# An antibody Fv against mycoredoxin 1

An arginine on a helix of Corynebacterium mycoredoxin 1 offered a long side chain with a positively charged tip, and that is where we began our look at an antibody Fv designed against this protein. All structures and binding effects here were computed rather than measured, and may be mistaken.

The target: MSDPVTIYMTDWCPFCKKLISNLDRTETPYTLINVDEDTEAATWVESVNEGNRVVPTVRYSDGTHATNPPAGDVRGKHAELSA

The starting Fv: VH: QVQLQESGAELMKPGASVKLSCKTSGYTFTDYFMEWLKQRPGHGLEWVGEIDPDDGETKYNEKFKGRATFTADTSSNMAYMQLSSLTTEDSAIYYCARRSLENFGDLDYWGQGTSVTVSS VL: DIVMTQSPSSLSVSAGEKVTLSCKSSQSLYFSAFNVYTLAWYQQKPGQAPKLLIYGASTRASGVPDRFTGSGSGTDFTLTISSVQAEDLAVYYCQNYHKGIYTFGAGTKLELK

This is the structural model for those sequences.
Amino acid sequence: MSDPVTIYMTDWCPFCKKLISNLDRTETPYTLINVDEDTEAATWVESVNEGNRVVPTVRYSDGTHATNPPAGDVRGKHAELSA
Amino acid sequence: QVQLQESGAELMKPGASVKLSCKTSGYTFTDYFMEWLKQRPGHGLEWVGEIDPDDGETKYNEKFKGRATFTADTSSNMAYMQLSSLTTEDSAIYYCARRSLENFGDLDYWGQGTSVTVSS
Amino acid sequence: DIVMTQSPSSLSVSAGEKVTLSCKSSQSLYFSAFNVYTLAWYQQKPGQAPKLLIYGASTRASGVPDRFTGSGSGTDFTLTISSVQAEDLAVYYCQNYHKGIYTFGAGTKLELK
């Protein structure tokens, strides 16, 4: 099964590293997509961020998304989707 | 001009609690994790735990779990560590340090350290 | 738990000599999601807080002189000081981050004779 949480990120992104560190600490699983390496992913991120490539952007398995969310929000959403 | 200014030396008795502070300036306090470390003579550096000031989430080294408590006051840019049930083994210098976001786990700015002495 | 082993525990050298400090971990420090190593080196001079020297195994922190070089991969890492100076008298610690846990080596004390 795919993870409920997909994080659109780049290698250089400080807040991506912060979010990932928070999720790893609580053992919250996720999938990473590097938008510098995936043109379709970059296009999608831009489409939900008024044309800007904003990272981290999180996409959930229910089709919703959040731009630069707090880690607590991501954990809460993961718990909902995993129930 | 990132600065971490720690509170002054503490002389404590066994069984007491101590609360140490770390005042931050020169950066956005809620953007970075704050780490706490312990250094006893002859024992090197030991990680006590961390707090994310953005949402107050904490992680503790298991050796300190139940005795260490971290808090953050975002209105004053202050991080705090409380350590309870003190023993002489808690006599050490305690550091606060900011976690860099350039990699994973590197601590780019440190406070000057707070000496805690626990004696009977 | 990852164990960090530093060697030697101390050494005494003359100014201008090249020194190499070893740090070994009980398991790989590679974080594949970002293609980086989670290994840092710190310098602690007497009476001072530690100072970050190297992060990512090999990247010098801002303001760190070129004589300090970090290298290594997997489980074996080194800090090299190409020409030791008087101000390099310190204890050097390696440090790992793994799944939310920070682990330090016991340190290597560098003395000048």

H: and L: mark the binder's heavy and light chains, each numbered sequentially, and unprefixed residues belong to the target. Our arginine was R25, along the helix from K17, K18, I20, S21 and N22, with R75 on another helix. Each variant was made from the best design so far, the template, and compared with it.

## H:E57K/H:L101G

With H:E57K/H:L101G, the binder was expected to bind far less tightly. In CDR-H2, H:E57 had formed a salt bridge with R75, while H:L101 in CDR-H3 had rested against P14 and K18. The variant could not be placed reliably on the target. Charge reversal and loss of the leucine were both plausible causes, and we could not separate them.

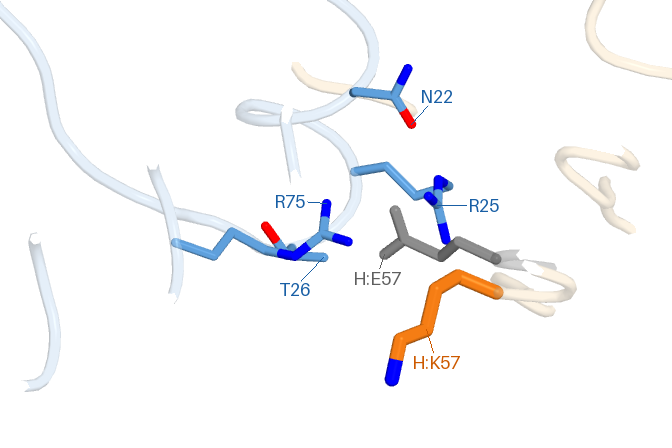
H:E57K near N22, R25, T26 and R75, with the old side chain gray, the new one orange and target residues blue. Throughout, dashed lines are the polar contacts of just the one model drawn; the text goes by what most predictions agree on, which may be fewer bonds.

## H:R99I

It seemed that H:R99I, placed in the template, was strongly unfavorable to predicted binding. This CDR-H3 arginine had hydrogen-bonded to S21, which an isoleucine side chain cannot do. No trustworthy complex emerged, so that explanation remained an inference.

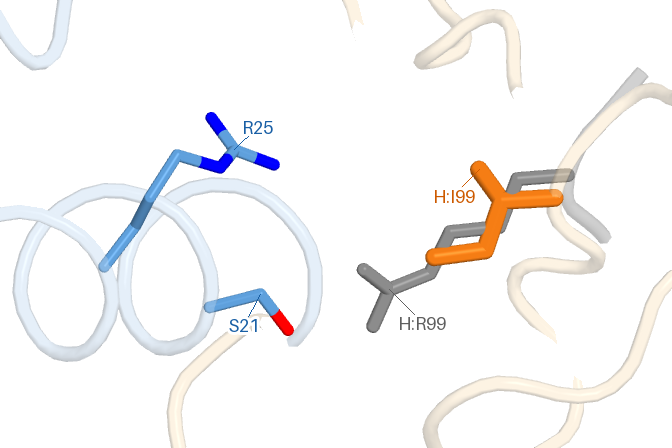
H:R99I near S21 and R25.

## H:F104W

Our entry for H:F104W read: essentially no predicted change from the template. In CDR-H3, the phenylalanine had leaned on K17, and tryptophan reached I20 as well. H:L101 gained a backbone hydrogen bond to K17, while H:D31 lost one to K18. There was apparently room for a larger ring, but no net reward, so we kept phenylalanine.

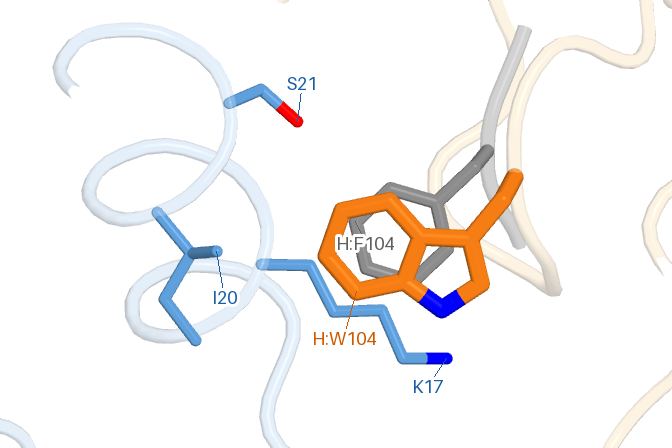
H:F104W near K17, I20 and S21.

## L:G100S

For L:G100S, we noted that predicted binding went up. The glycine in CDR-L3 had made no lasting contact with the target, whereas serine settled against R25. A small side chain probably filled spare space beside the arginine. This variant became the template.

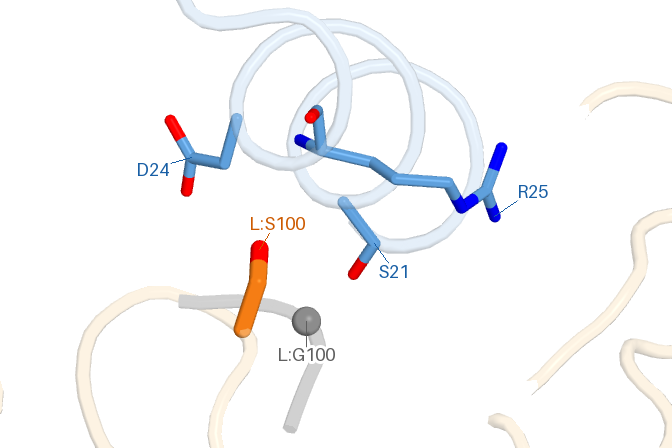
L:G100S near S21, D24 and R25.

## L:F34L

With L:F34L, the binder was expected to hold on much more weakly. The CDR-L1 phenylalanine had lain across M9, D11, K17 and I20, and leucine only grazed them. Greasiness alone was apparently insufficient: this patch seemed to need the reach and flat face of a ring.

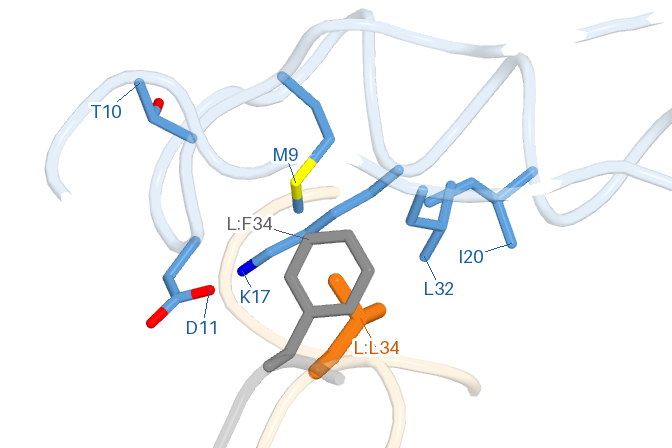
L:F34L near M9, D11, K17 and I20.

## L:S100L

In the template, L:S100L appeared highly unfavorable to modelled binding. Serine had touched R25, and leucine met both R25 and D24. So more contact did not mean a better design. Perhaps a bulky hydrocarbon crowded these charged residues or cut them off from water.

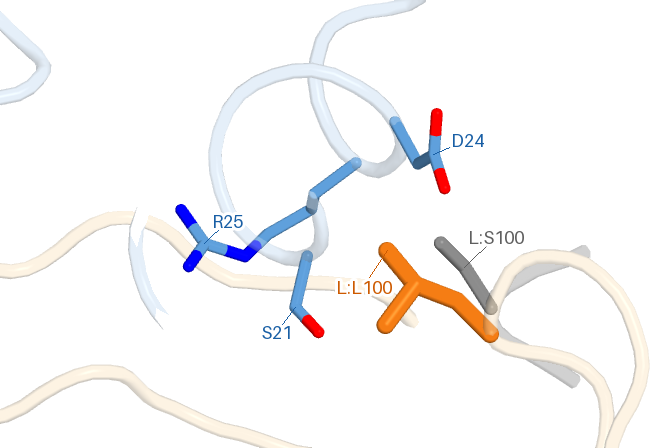
L:S100L near S21, D24 and R25.

## H:L101E

The computed verdict on H:L101E was a large regression from the template. Leucine had fitted against P14 and K18, but glutamate merely brushed P14, K17 and K18. You might expect nearby lysines to welcome an acid, yet no salt bridge appeared. The spot probably presented hydrocarbon instead, from the proline ring and the lysine's stem.

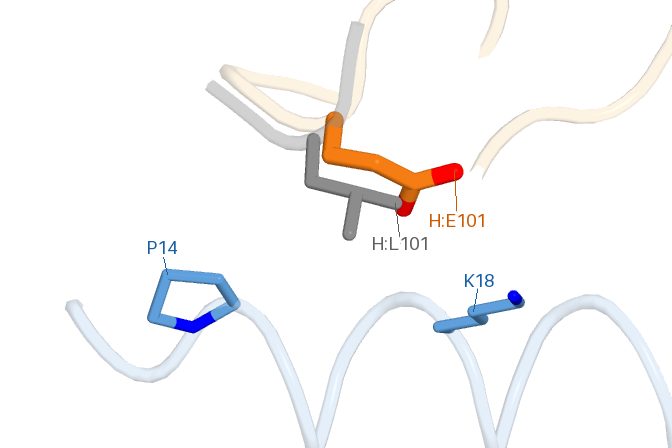
H:L101E near P14 and K18.

## L:F34Y

On L:F34Y, our note was that predicted binding stayed about level. Tyrosine preserved the ring's contacts with M9, D11, K17 and I20 and added L32. Elsewhere, H:D31 lost its backbone hydrogen bond to K18, and H:E57 lay less snugly against R75. Either aromatic seemed to serve, and the template stood.

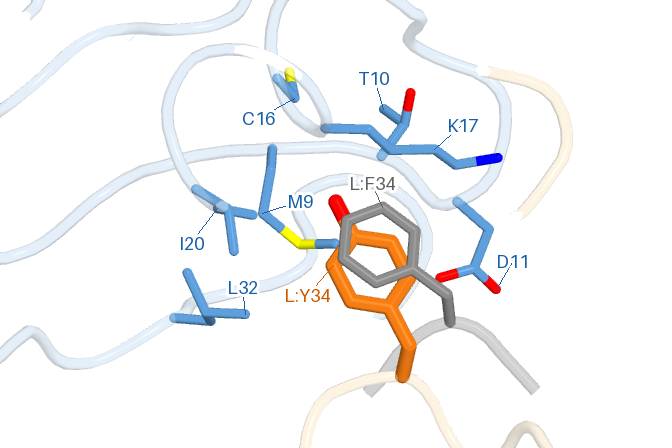
L:F34Y near M9, D11, K17, I20 and L32.

## H:N103T/H:F104I

With H:N103T/H:F104I in CDR-H3, the expected grip was far weaker. Threonine skimmed K17 as asparagine had, and isoleucine lay against K17 as phenylalanine had, while H:F33 lost contact with S21. These modest shifts did not explain so large a drop, and neither mutation could be blamed alone.

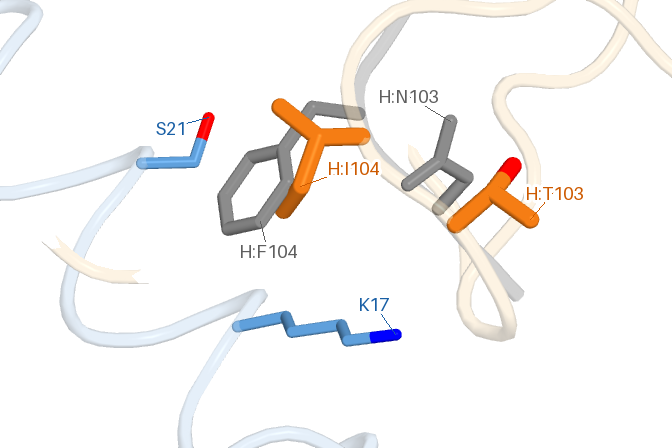
H:N103T/H:F104I near K17 and S21.

## H:L101D

H:L101D, once in the template, seemed very unfavorable to computed binding. Aspartate held on to P14 but gave up the leucine's contact with K18. Both acids had now fared badly here, which suggested a preference for a nonpolar side chain.

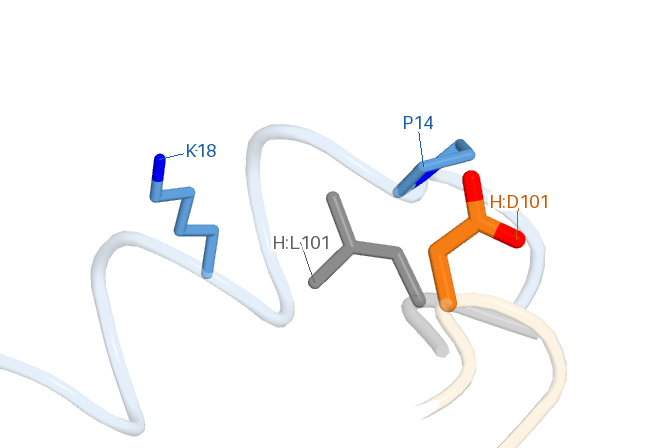
H:L101D near P14 and K18.

## H:E50D

Our entry for H:E50D was a predicted improvement on the template. This CDR-H2 glutamate had both pressed against R25 and formed a salt bridge with it; the shorter aspartate kept just the bridge. H:E57 gained a backbone hydrogen bond to R25 and contact with T26, but lost its salt bridge to R75. H:R99 lost its hydrogen bond to S21 and came close to the like charge of R25.

Despite those costs, the shorter acid may have let the loop seat better around the arginine. We carried it forward alongside L:S100.

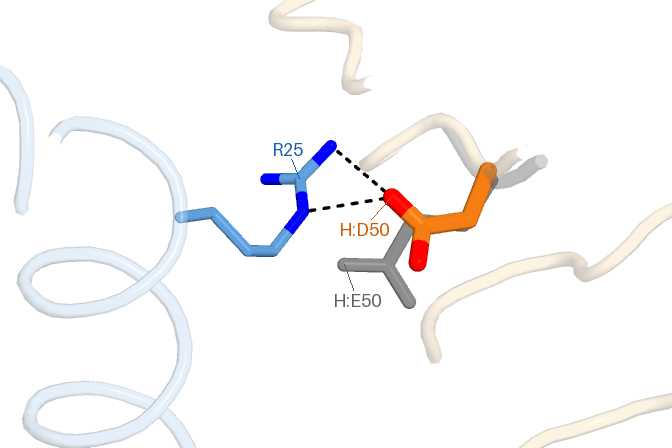
H:E50D near R25.

## L:F34Y with H:D50 in place

For L:F34Y in this template, predicted binding stayed roughly where it was. Tyrosine covered M9, D11, K17 and I20, just as phenylalanine had. H:F104 picked up I20 and L:A33 picked up L32, without evident benefit. The hydroxyl again looked dispensable, so phenylalanine stayed.

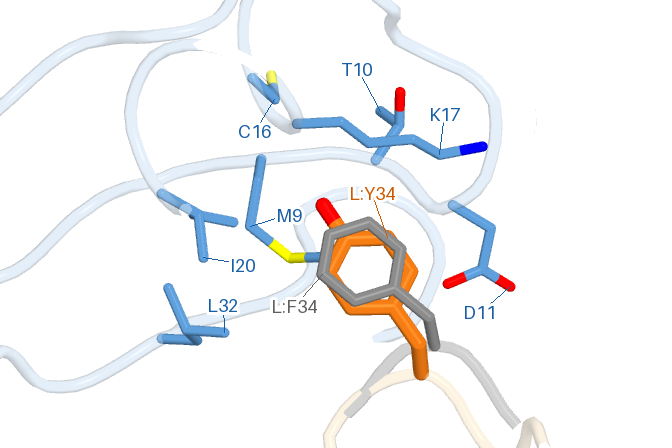
L:F34Y near M9, D11, K17, I20 and L32.

## H:F104Y/L:Y102M

With H:F104Y/L:Y102M, the binder was expected to bind more tightly. H:Y104 kept the ring against K17 and extended to S21, while L:102 in CDR-L3 had no persistent target contact before or after. H:R99 recovered its hydrogen bond to S21, and both H:L101 and H:N103 gained backbone hydrogen bonds to K17, although L:S100 lost a contact with D24.

CDR-H3 seemed better settled on the helix. It was tempting to credit the tyrosine, but methionine could have acted indirectly, and neither was tried alone. Both entered the template.

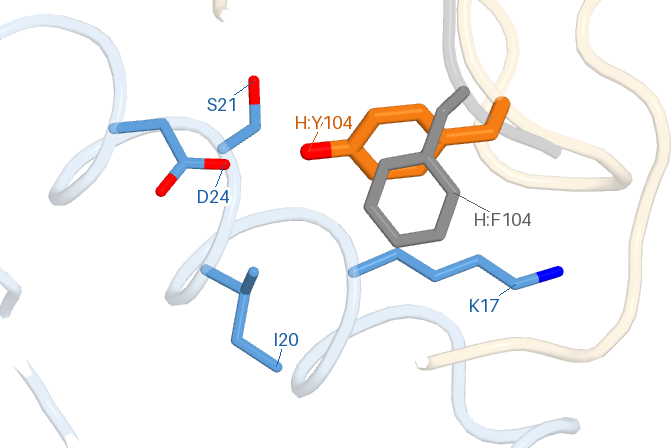
H:F104Y near K17, I20, S21 and D24.

## H:F33E

H:F33E seemed unfavorable to predicted binding when introduced into the template. The CDR-H1 ring had spanned K18, S21, N22 and R25, and glutamate exchanged all that for a salt bridge with R25. Hydrogen bonds from the H:E57 backbone to R25 and from L:Y97 to S21 also disappeared. Another acid for an arginine already paired with H:D50 was probably poor compensation for the lost surface.

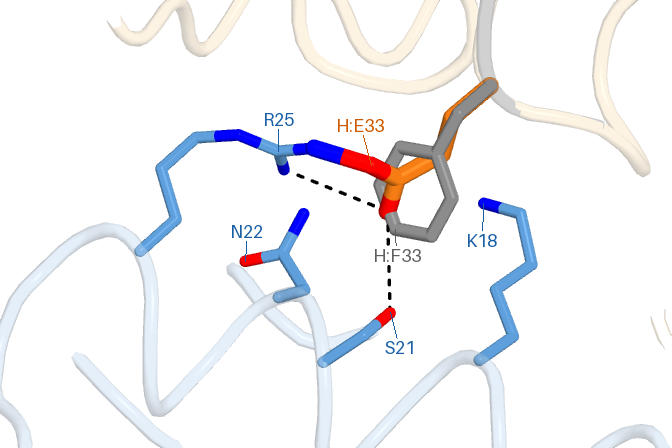
H:F33E near K18, S21, N22 and R25.

## H:D52F/H:L101S

The modelled verdict on H:D52F/H:L101S was a regression from the template. In CDR-H2, H:D52 had made a salt bridge with K18 and a hydrogen bond to N22; phenylalanine simply lay against them. Serine at H:101 made only glancing contact with P14 and K17, losing the leucine's hold on K18 and its backbone bond to K17.

H:D31 gained a salt bridge with K18, but H:T30 and H:N103 lost backbone hydrogen bonds, and H:K59 left R25. Either mutation could have caused the decline.

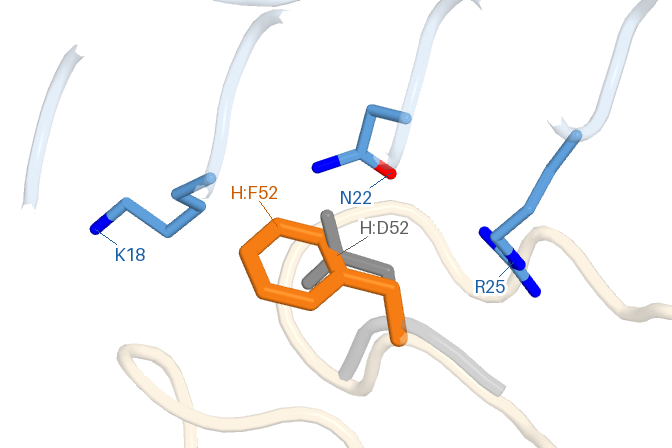
H:D52F near K18, N22 and R25.

## The resulting design

The best design overall carried H:E50D/H:F104Y/L:G100S/L:Y102M. It was predicted to bind far better than the start, with a confidently modelled interface that again included the salt bridge between H:E57 and R75.

Its sequence: VH: QVQLQESGAELMKPGASVKLSCKTSGYTFTDYFMEWLKQRPGHGLEWVGDIDPDDGETKYNEKFKGRATFTADTSSNMAYMQLSSLTTEDSAIYYCARRSLENYGDLDYWGQGTSVTVSS VL: DIVMTQSPSSLSVSAGEKVTLSCKSSQSLYFSAFNVYTLAWYQQKPGQAPKLLIYGASTRASGVPDRFTGSGSGTDFTLTISSVQAEDLAVYYCQNYHKSIMTFGAGTKLELK

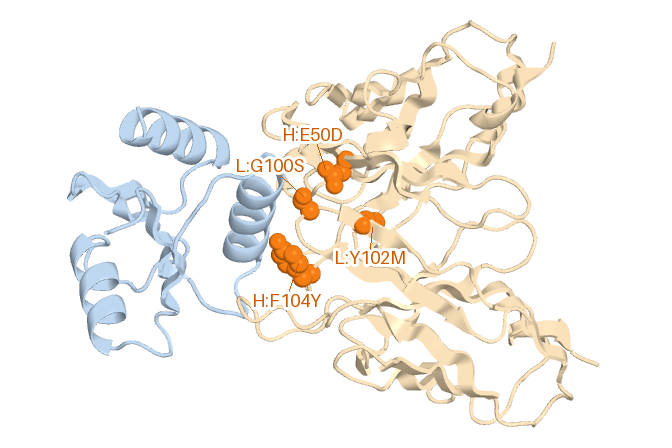
The whole final complex, with the target pale blue, the binder pale orange and side chains that differ from the start as orange spheres.

## What this target wanted

So what did the predictions favor? Around R25, they favored compact partners: aspartate over glutamate at H:50, and serine over glycine or leucine at L:100.

Along the helix, they favored broad or nonpolar surfaces. That meant phenylalanine at H:33, leucine at H:101 against P14 and K18, and phenylalanine or tyrosine at L:34 over M9, K17 and I20. Aromatic rings suited H:104 beside K17, with tyrosine's advantage seen only together with L:M102.

Polar contacts completed the modelled interface: H:R99 and L:Y97 to S21, the CDR-H3 backbone to K17, H:D52 to K18 and N22, and H:D55 and H:E57 to R75. Among these side chains, only H:R99 was changed in isolation, and the prediction favored keeping it.

Above all, the predictions argued against bulk at L:100, against trading the L:34 ring for leucine, and against putting acids at H:33 or H:101 simply because the target's positive charges lay nearby.